Fitting a helical minibinder to a bacterial adenylyltransferase

This site on a probable bacterial nicotinate-nucleotide adenylyltransferase poses a problem of mixed chemistry. Aromatic rings and a largely nonpolar loop lie between glutamates on one side and arginines on the other, so a binder has to cover greasy surface while compensating any polar groups it takes out of water. Every structure and binding outcome described here is computed rather than measured.

The target sequence is: MTLAILGGTFNPVHFGHLYLAEEVRSQFHFDRIIFVPANIPVHKQIDSLIGAQHRLQMLKVATESYPELLVDDCELKRGGNSYTIDTVREILSRYHGVKNPGLIIGDDLLEDYSTWKEATKLAAMVNLIIAQRISPARKDMDIPCTYIENTLLPVSSSQIRERISRGLSVRSLVPEEVIRYIESNELYSR

The starting binder, 63 residues long, is: DLRDLFPGGDDEENLEKAVSIFFSLYEEQRRARRQGASPRRLRSIQRRIRAAAEIIQEILDAQ

Predicted structure:
């Protein structure tokens, strides 16, 4: 079995995330994509509402109809800093027969990759896949990686949160099951 | 021009239409790749996908 890991906050998950996952799965022929919601990586006070369990549940409902899309809560259970090398180790312990999982990161993260915990070892453990959101001529990497050719759906979770707080529709940006969850739990309302 | 498909509607209707077009073009591109389409055909589809994405971005930025 072949798989790739897509990490993120998913606050909330949206069609941009699902589209990226399917594009990577198709181009690189993975059997599965595993969504891994981060613990809260920003050390700011979370005002009112978004516990990690809400973000996890939204991912579950968003992927429920797609057996190729999995969700793993290992970063939430560990708490604290969500180090990617630890996530890769934990995923490999759960999915036997996987040797070099894909690791999908945005090109905005690539500049600081060398500062990641055990960055060189991580690069040797994964097939690093870069999702391009800006020009690919940013810099040469001293590590092996593969750029996906893609046109991203230009949607961000922050735009979605802003639209919800203003009572604007997100039905074209967010799966209906996720919208129902948001409404039922009064998430992102102001 | 792709923008001719958005003749003065509300922004929510235009957003839904633009996103629908984006995914329709994406499916057309996947089908064309499976069928061995020429590089010229694939680039043509790609340009239309980018145009749809730009319209989506503009609508979202305006709000």
């Amino acid at each position: 079995m072949t798989l790739a890991i897509l990490g993120g906050t998913f606050n909330p998950v949206h069609f941009g995330h699902l589209y990226l996952a399917e594009e990577v799965r198709s181009q690189f022929h993975f059997d599965r994509i595993i969504f891994v919601p981060a613990n809260i990586p920003v050390h700011k006070q979370i005002d009112s509402l978004i516990g990690a369990q809400h973000r996890l549940q939204m991912l579950k409902v968003a992927t429920e109809s797609y057996p190729e899309l999995l969700v793993d809560d290992c970063e939430l259970k560990r708490g604290g800093n969500s180090y990617t090398i630890d996530t890769v180790r934990e995923i490999l312990s759960r999915y036997h027969g996987v040797k070099n999982p894909g690791l999908i990161i945005g090109d905005d993260l690539l500049e600081d990759y060398s500062t990641w915990k055990e960055a060189t070892k991580l690069a040797a453990m994964v097939n690093l896949i870069i999702a391009q959101r800006i020009s690919p001529a940013r810099k040469d990497m001293d590590i092996p990686c593969t750029y996906i050719e893609n046109t991203l759906l230009p949607v961000s979770s922050s735009q979605i949160r802003e639209r919800i707080s203003r009572g604007l529709s997100v039905r074209s940006l967010v799966p209906e099951e996720v919208i129902r969850y948001i409404e039922s739990n009064e998430l992102y309302s102001r | 021009d792709l923008r001719d498909l958005f003749p003065g509607g509300d922004d929510e209707e235009n957003l839904e239409k633009a996103v629908s077009i984006f995914f329709s073009l994406y499916e057309e591109q996947r089908r064309a790749r499976r069928q061995g389409a020429s590089p010229r055909r694939l680039r043509s589809i790609q340009r239309r996908i980018r145009a749809a994405a730009e319209i989506i971005q503009e609508i979202l930025d305006a709000q």

The binder presents two helices. From the first, F22 and F23 rest against target Y19 and L153, while E16, R30 and R33 form salt bridges with target R171, E22 and E23, respectively. The second helix follows the target loop from T151 to V155. Each step mutates the working design, the best sequence so far, which at the outset is this one.

Engineered into the working design, the D61→G mutation is predicted to preserve binding to the target. Binder D61, near the end of the second helix, only grazes target Q159, and glycine makes no lasting contact. Binder Q63 also loses its backbone hydrogen bond to target R166. Glycine tends to loosen a helix, but so close to the terminus that seems to cost little. With nothing gained, D61 stays.

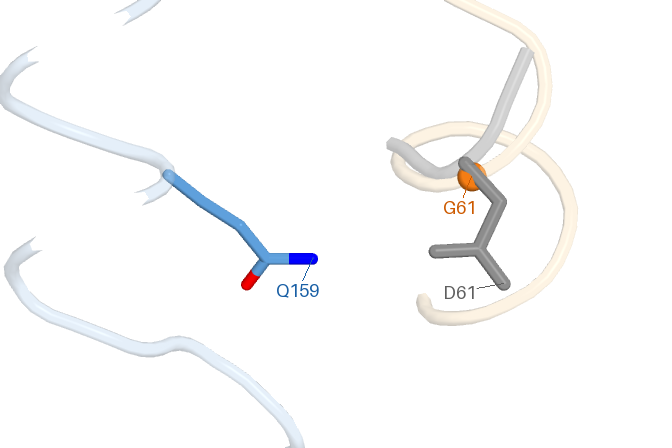
D61→G beside target Q159, with the old side chain in gray, the new residue in orange and the target in blue. Only one of the repeated predictions is pictured each time, with dashes for its possible hydrogen bonds; the text counts only contacts that most of the models share.

Here's my read on E16→D from the prediction: probably no real difference. Binder E16, in the first helix, lies against target R171 and S172 and pairs with the arginine. Aspartate is a methylene shorter, yet it keeps the salt bridge and hydrogen bonds to S172. Either acid apparently reaches far enough, and the working design keeps E16.

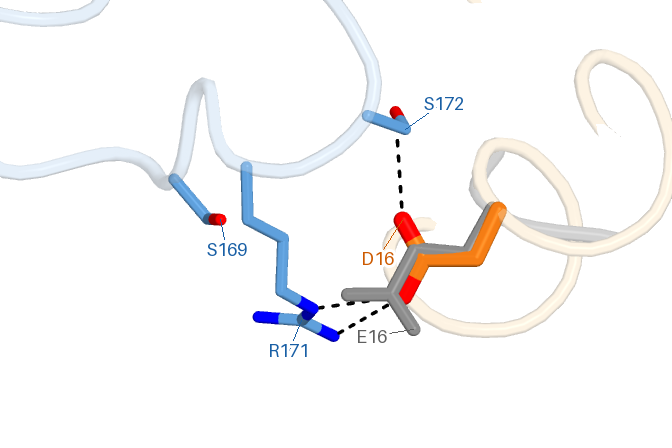
E16→D with target S169, R171 and S172.

Once R50→H is in the sequence, affinity is expected to be about unchanged. Binder R50, in the second helix, merely brushes target T151, whereas histidine leans on target I134. This looks like an exchange of peripheral contacts, and it is not carried forward.

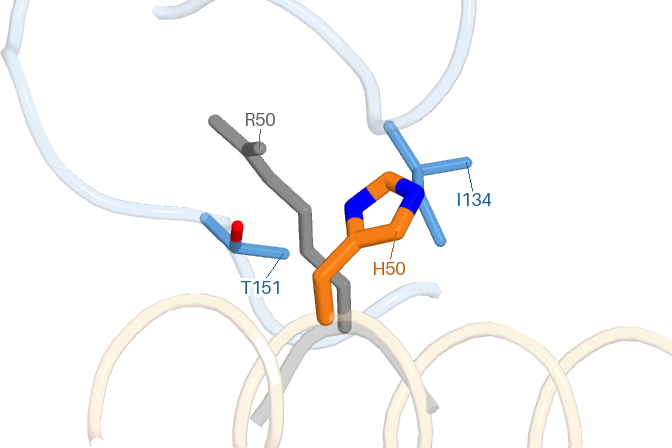
R50→H with target I134 and T151.

The next step evaluates R50→Q, and the resulting binder is modelled as about as tight as the working design. In place of arginine's glancing contact, glutamine hydrogen bonds to target T151 and to the backbone of target I134, against which it also rests. Such bonds may only repay the ones given up to water, which would explain why they bring no advantage. R50 remains.

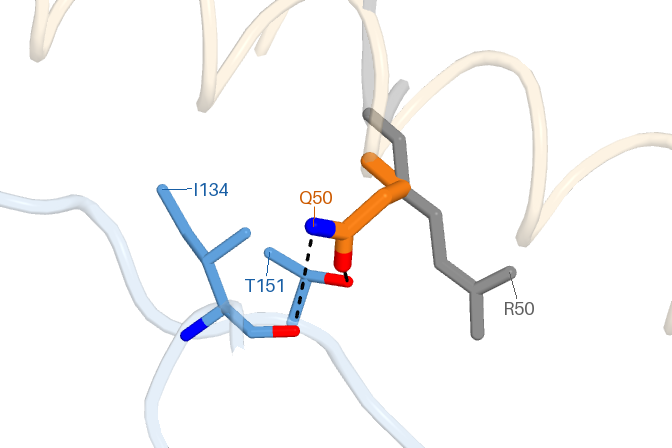
R50→Q with target I134 and T151.

With I56→Y, the binder's predicted hold on the target loosens drastically. Binder I56, in the second helix, sits against target P154. The tyrosine variant cannot be placed reliably on the target, so there are no new contacts to interpret. My inference is that a long ring with a polar tip fits poorly where a compact aliphatic group meets the proline. I56 is retained.

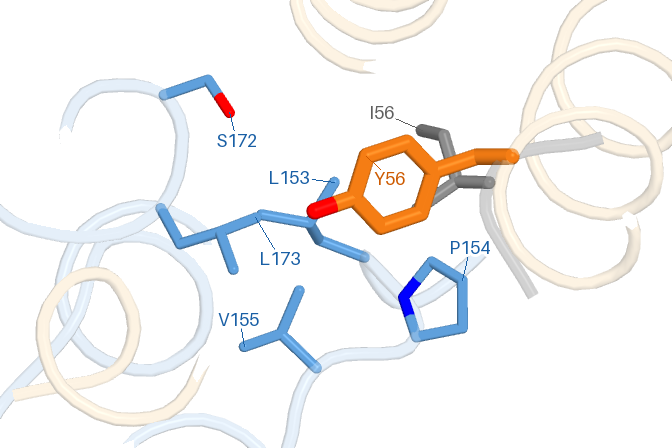
I56→Y laid onto the earlier design's pose, with target L153, P154, V155, S172 and L173.

For I49→K, the computed result is an improvement on the working design. Binder I49, in the second helix, simply rests on target T151. Lysine keeps that contact and adds hydrogen bonds to target Y19, N150 and the backbone of T151. Nearby, binder Q46 gains a hydrogen bond to target N150, and binder R50 to the backbone of target I134. Lysine probably suits this spot because its methylenes can stand in for isoleucine while its amine reaches polar groups. K49 joins the working design.

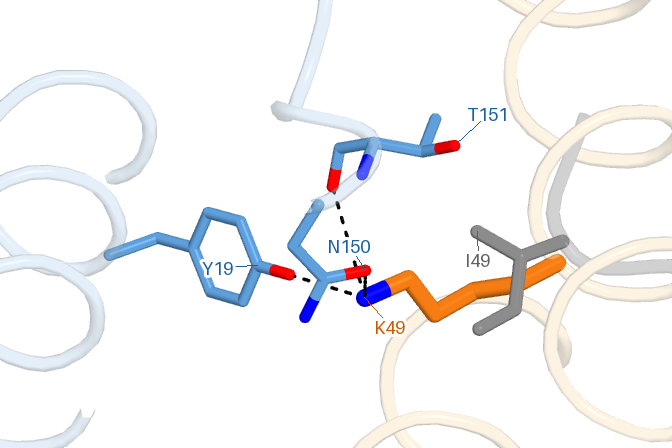
I49→K with target Y19, N150 and T151.

Built into this new working design, D61→E is predicted to leave binding much as it was. In this background binder D61 hydrogen bonds to target Q159, which the longer glutamate only skims. Binder K49 also loses its bond to the backbone of target T151. Neither interaction appears decisive, and D61 is kept.

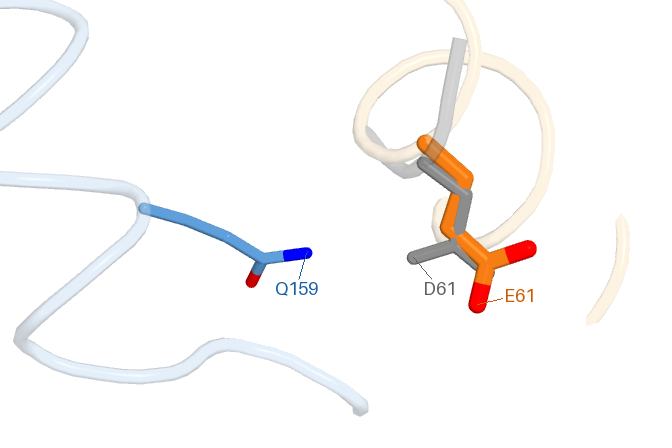
D61→E with target Q159.

My read on the model of I56→Q is probably a large loss in affinity. Where isoleucine lay against target P154, glutamine leaves the binder without a trustworthy placement, just as tyrosine did. Glutamine is much smaller than tyrosine, so bulk alone is an unlikely explanation. Both replace a branched hydrocarbon with a differently shaped side chain bearing a polar group, which suggests a need for a close nonpolar fit. I56 stays.

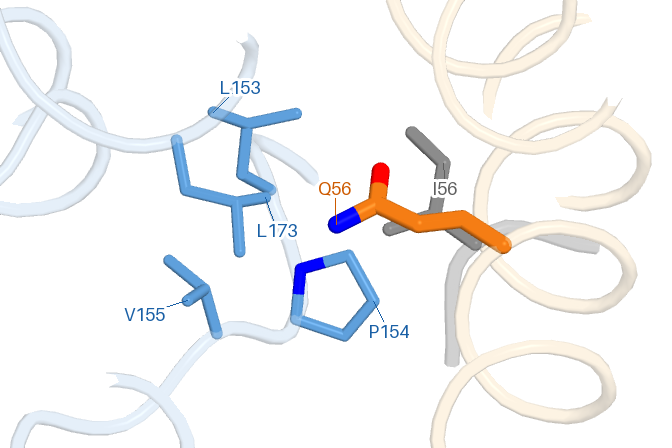
I56→Q with target L153, P154, V155 and L173.

Once R30→L + Q63→S are in the sequence, predicted affinity is higher. In the first helix, binder R30 gives up its salt bridge with target E22, and leucine makes only faint contact with target S26. At the binder's tip, serine reproduces glutamine's hydrogen bond to target R163 and its backbone bond to target R166. Elsewhere, binder E12 comes to rest on target S169, and binder Y26 settles against target E23 and bonds to its backbone, while binder K49 loses contact with target T151. The first helix may be seated better, but the contacts at the mutated positions do not explain the gain, and neither mutation can be credited alone. Both enter the working design.

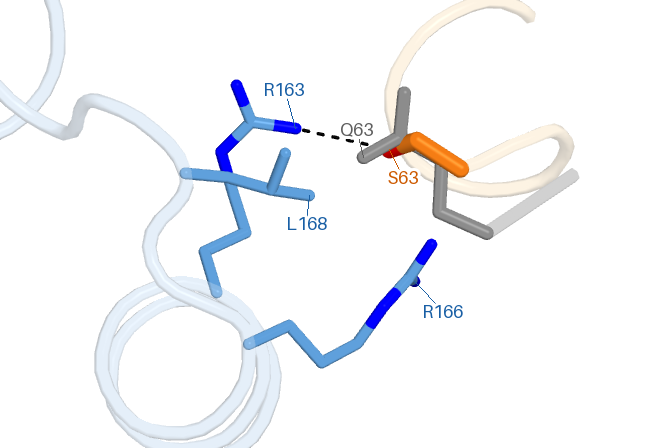
Q63→S with target R163, R166 and L168.

It is E16→D that is evaluated again, now in the updated background, and the binder is predicted to be about as tight as the working design. Aspartate keeps the salt bridge with target R171, lies against that side chain, and turns a simple contact with target S172 into a hydrogen bond. As before, the length of the acid seems to matter little, and E16 stays.

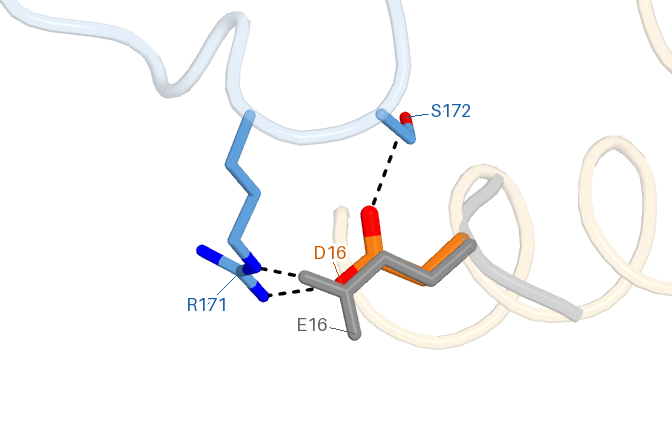
E16→D with target R171 and S172.

With E16→D + I59→L, the modelled hold on the target is essentially unchanged. The aspartate again pairs with target R171 and bonds to target S172. Binder position 59, in the second helix, has no persistent contact with the target as either isoleucine or leucine, so a conservative swap there plausibly goes unnoticed. Neither mutation is adopted.

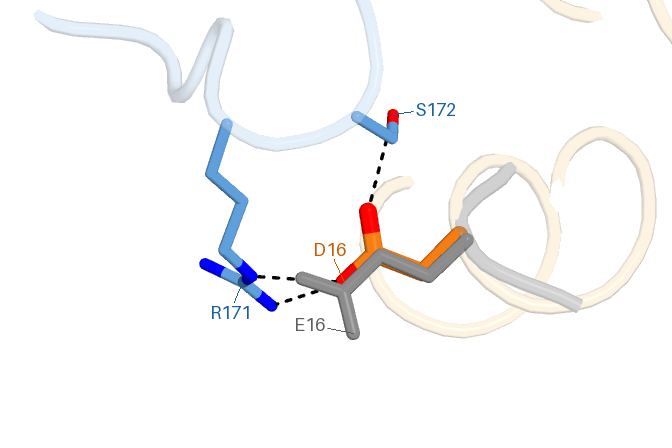
E16→D, from the paired mutation, with target R171 and S172.

For R50→E + Q57→V, both in the second helix, the prediction is a regression from the working design. Glutamate makes fuller contact with target T151 than arginine did, and valine rests on target P154 as glutamine did, so the contacts do not account for the loss. The charge reversal could be unfavorable, or the β-branched valine could destabilize the helix, but this step cannot separate the two. R50 and Q57 remain.

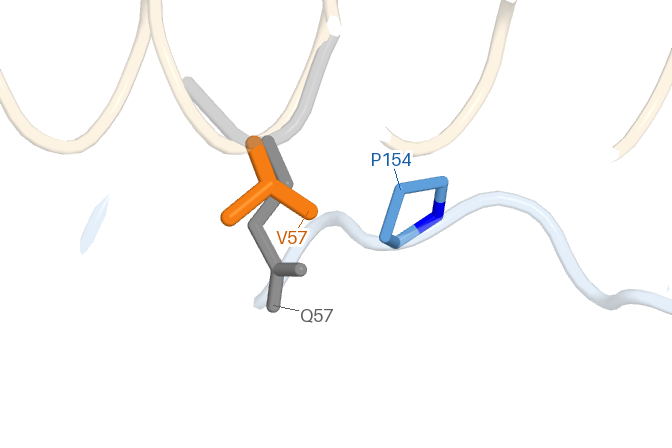
Q57→V with target P154.

Engineered into the working design, Y26→F is predicted to loosen binding. Binder Y26, in the first helix, lies across target Y19, E22 and E23 and hydrogen bonds to both the side chain and backbone of E23. Phenylalanine keeps the ring contacts but has no hydroxyl to make those bonds. Binder E12 also leaves target S169, and a new salt bridge from binder K49 to target E23 does not make up the difference. The hydroxyl probably helps anchor this helix, and Y26 is kept.

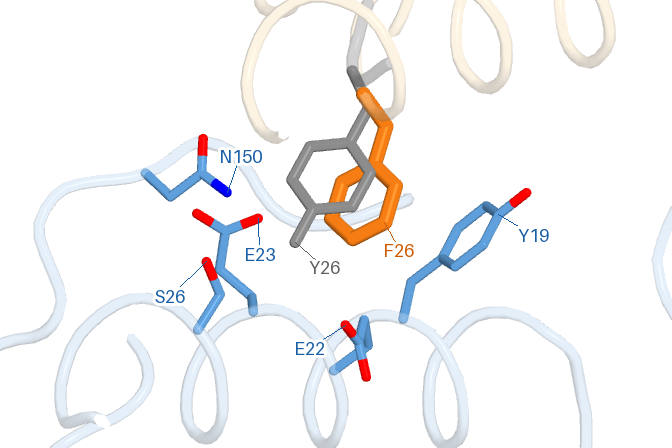
Y26→F with target Y19, E22, E23, S26 and N150.

Here's my read on L60→S as modelled: probably a severe loss in affinity. Binder L60, late in the second helix, nestles against target V155 and Q159, whereas serine scarcely reaches target P154 and Q159. Farther back, binder K49 regains contact with target T151 but loses its bond to target N150. A small polar side chain presumably leaves this end of the nonpolar patch uncovered. L60 stays.

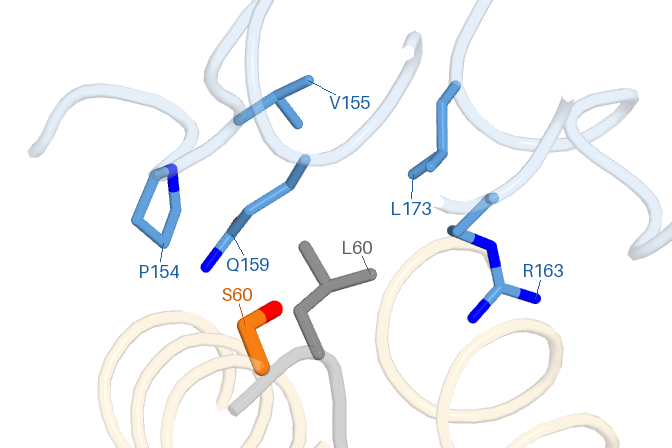
L60→S with target P154, V155, Q159, R163 and L173.

Once R50→S is in the sequence, computed affinity is about the same. Serine replaces arginine's light touch on target T151 with a hydrogen bond, and binder K49 recovers its bond to that residue's backbone. As with glutamine here, extra polar contacts seem to bring no net benefit, and the working design keeps R50.

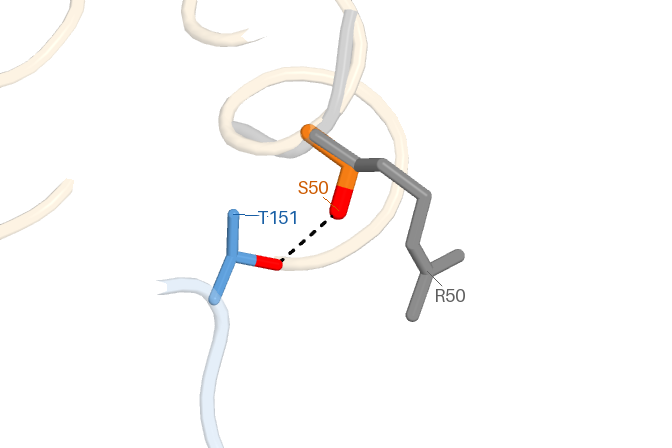
R50→S with target T151.

The best design overall carries I49→K + R30→L + Q63→S. Its interface is modelled with confidence, and it is predicted to bind better than the starting binder.

Its sequence is: DLRDLFPGGDDEENLEKAVSIFFSLYEEQLRARRQGASPRRLRSIQRRKRAAAEIIQEILDAS

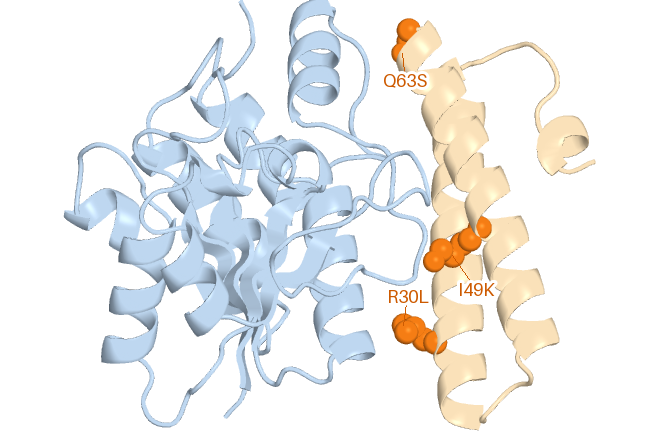
The whole final complex, with the target in pale blue, the binder in pale orange and the side chains that differ from the start as orange spheres.

The predictions favor a binder that covers the target's nonpolar loop with aliphatic side chains, I56 against target P154 and L60 against target V155 and Q159. Binder F22 and F23 add aromatic contacts around target Y19 and L153, although no mutation tests them. Beside this core, the favored side chains combine a hydrocarbon body with a polar tip: lysine at binder position 49 to reach target Y19 and N150, and tyrosine at position 26 to bond with target E23. Binder L30 and S63 are favored as a pair, even at the price of a salt bridge. Either acid serves at position 16, opposite target R171, while the single mutations tried at binder positions 50 and 61 change little, even when they add hydrogen bonds. The predictions argue against combining E50 with V57 in the binder, against removing the Y26 hydroxyl, and most strongly against tyrosine or glutamine at position 56 and serine at position 60.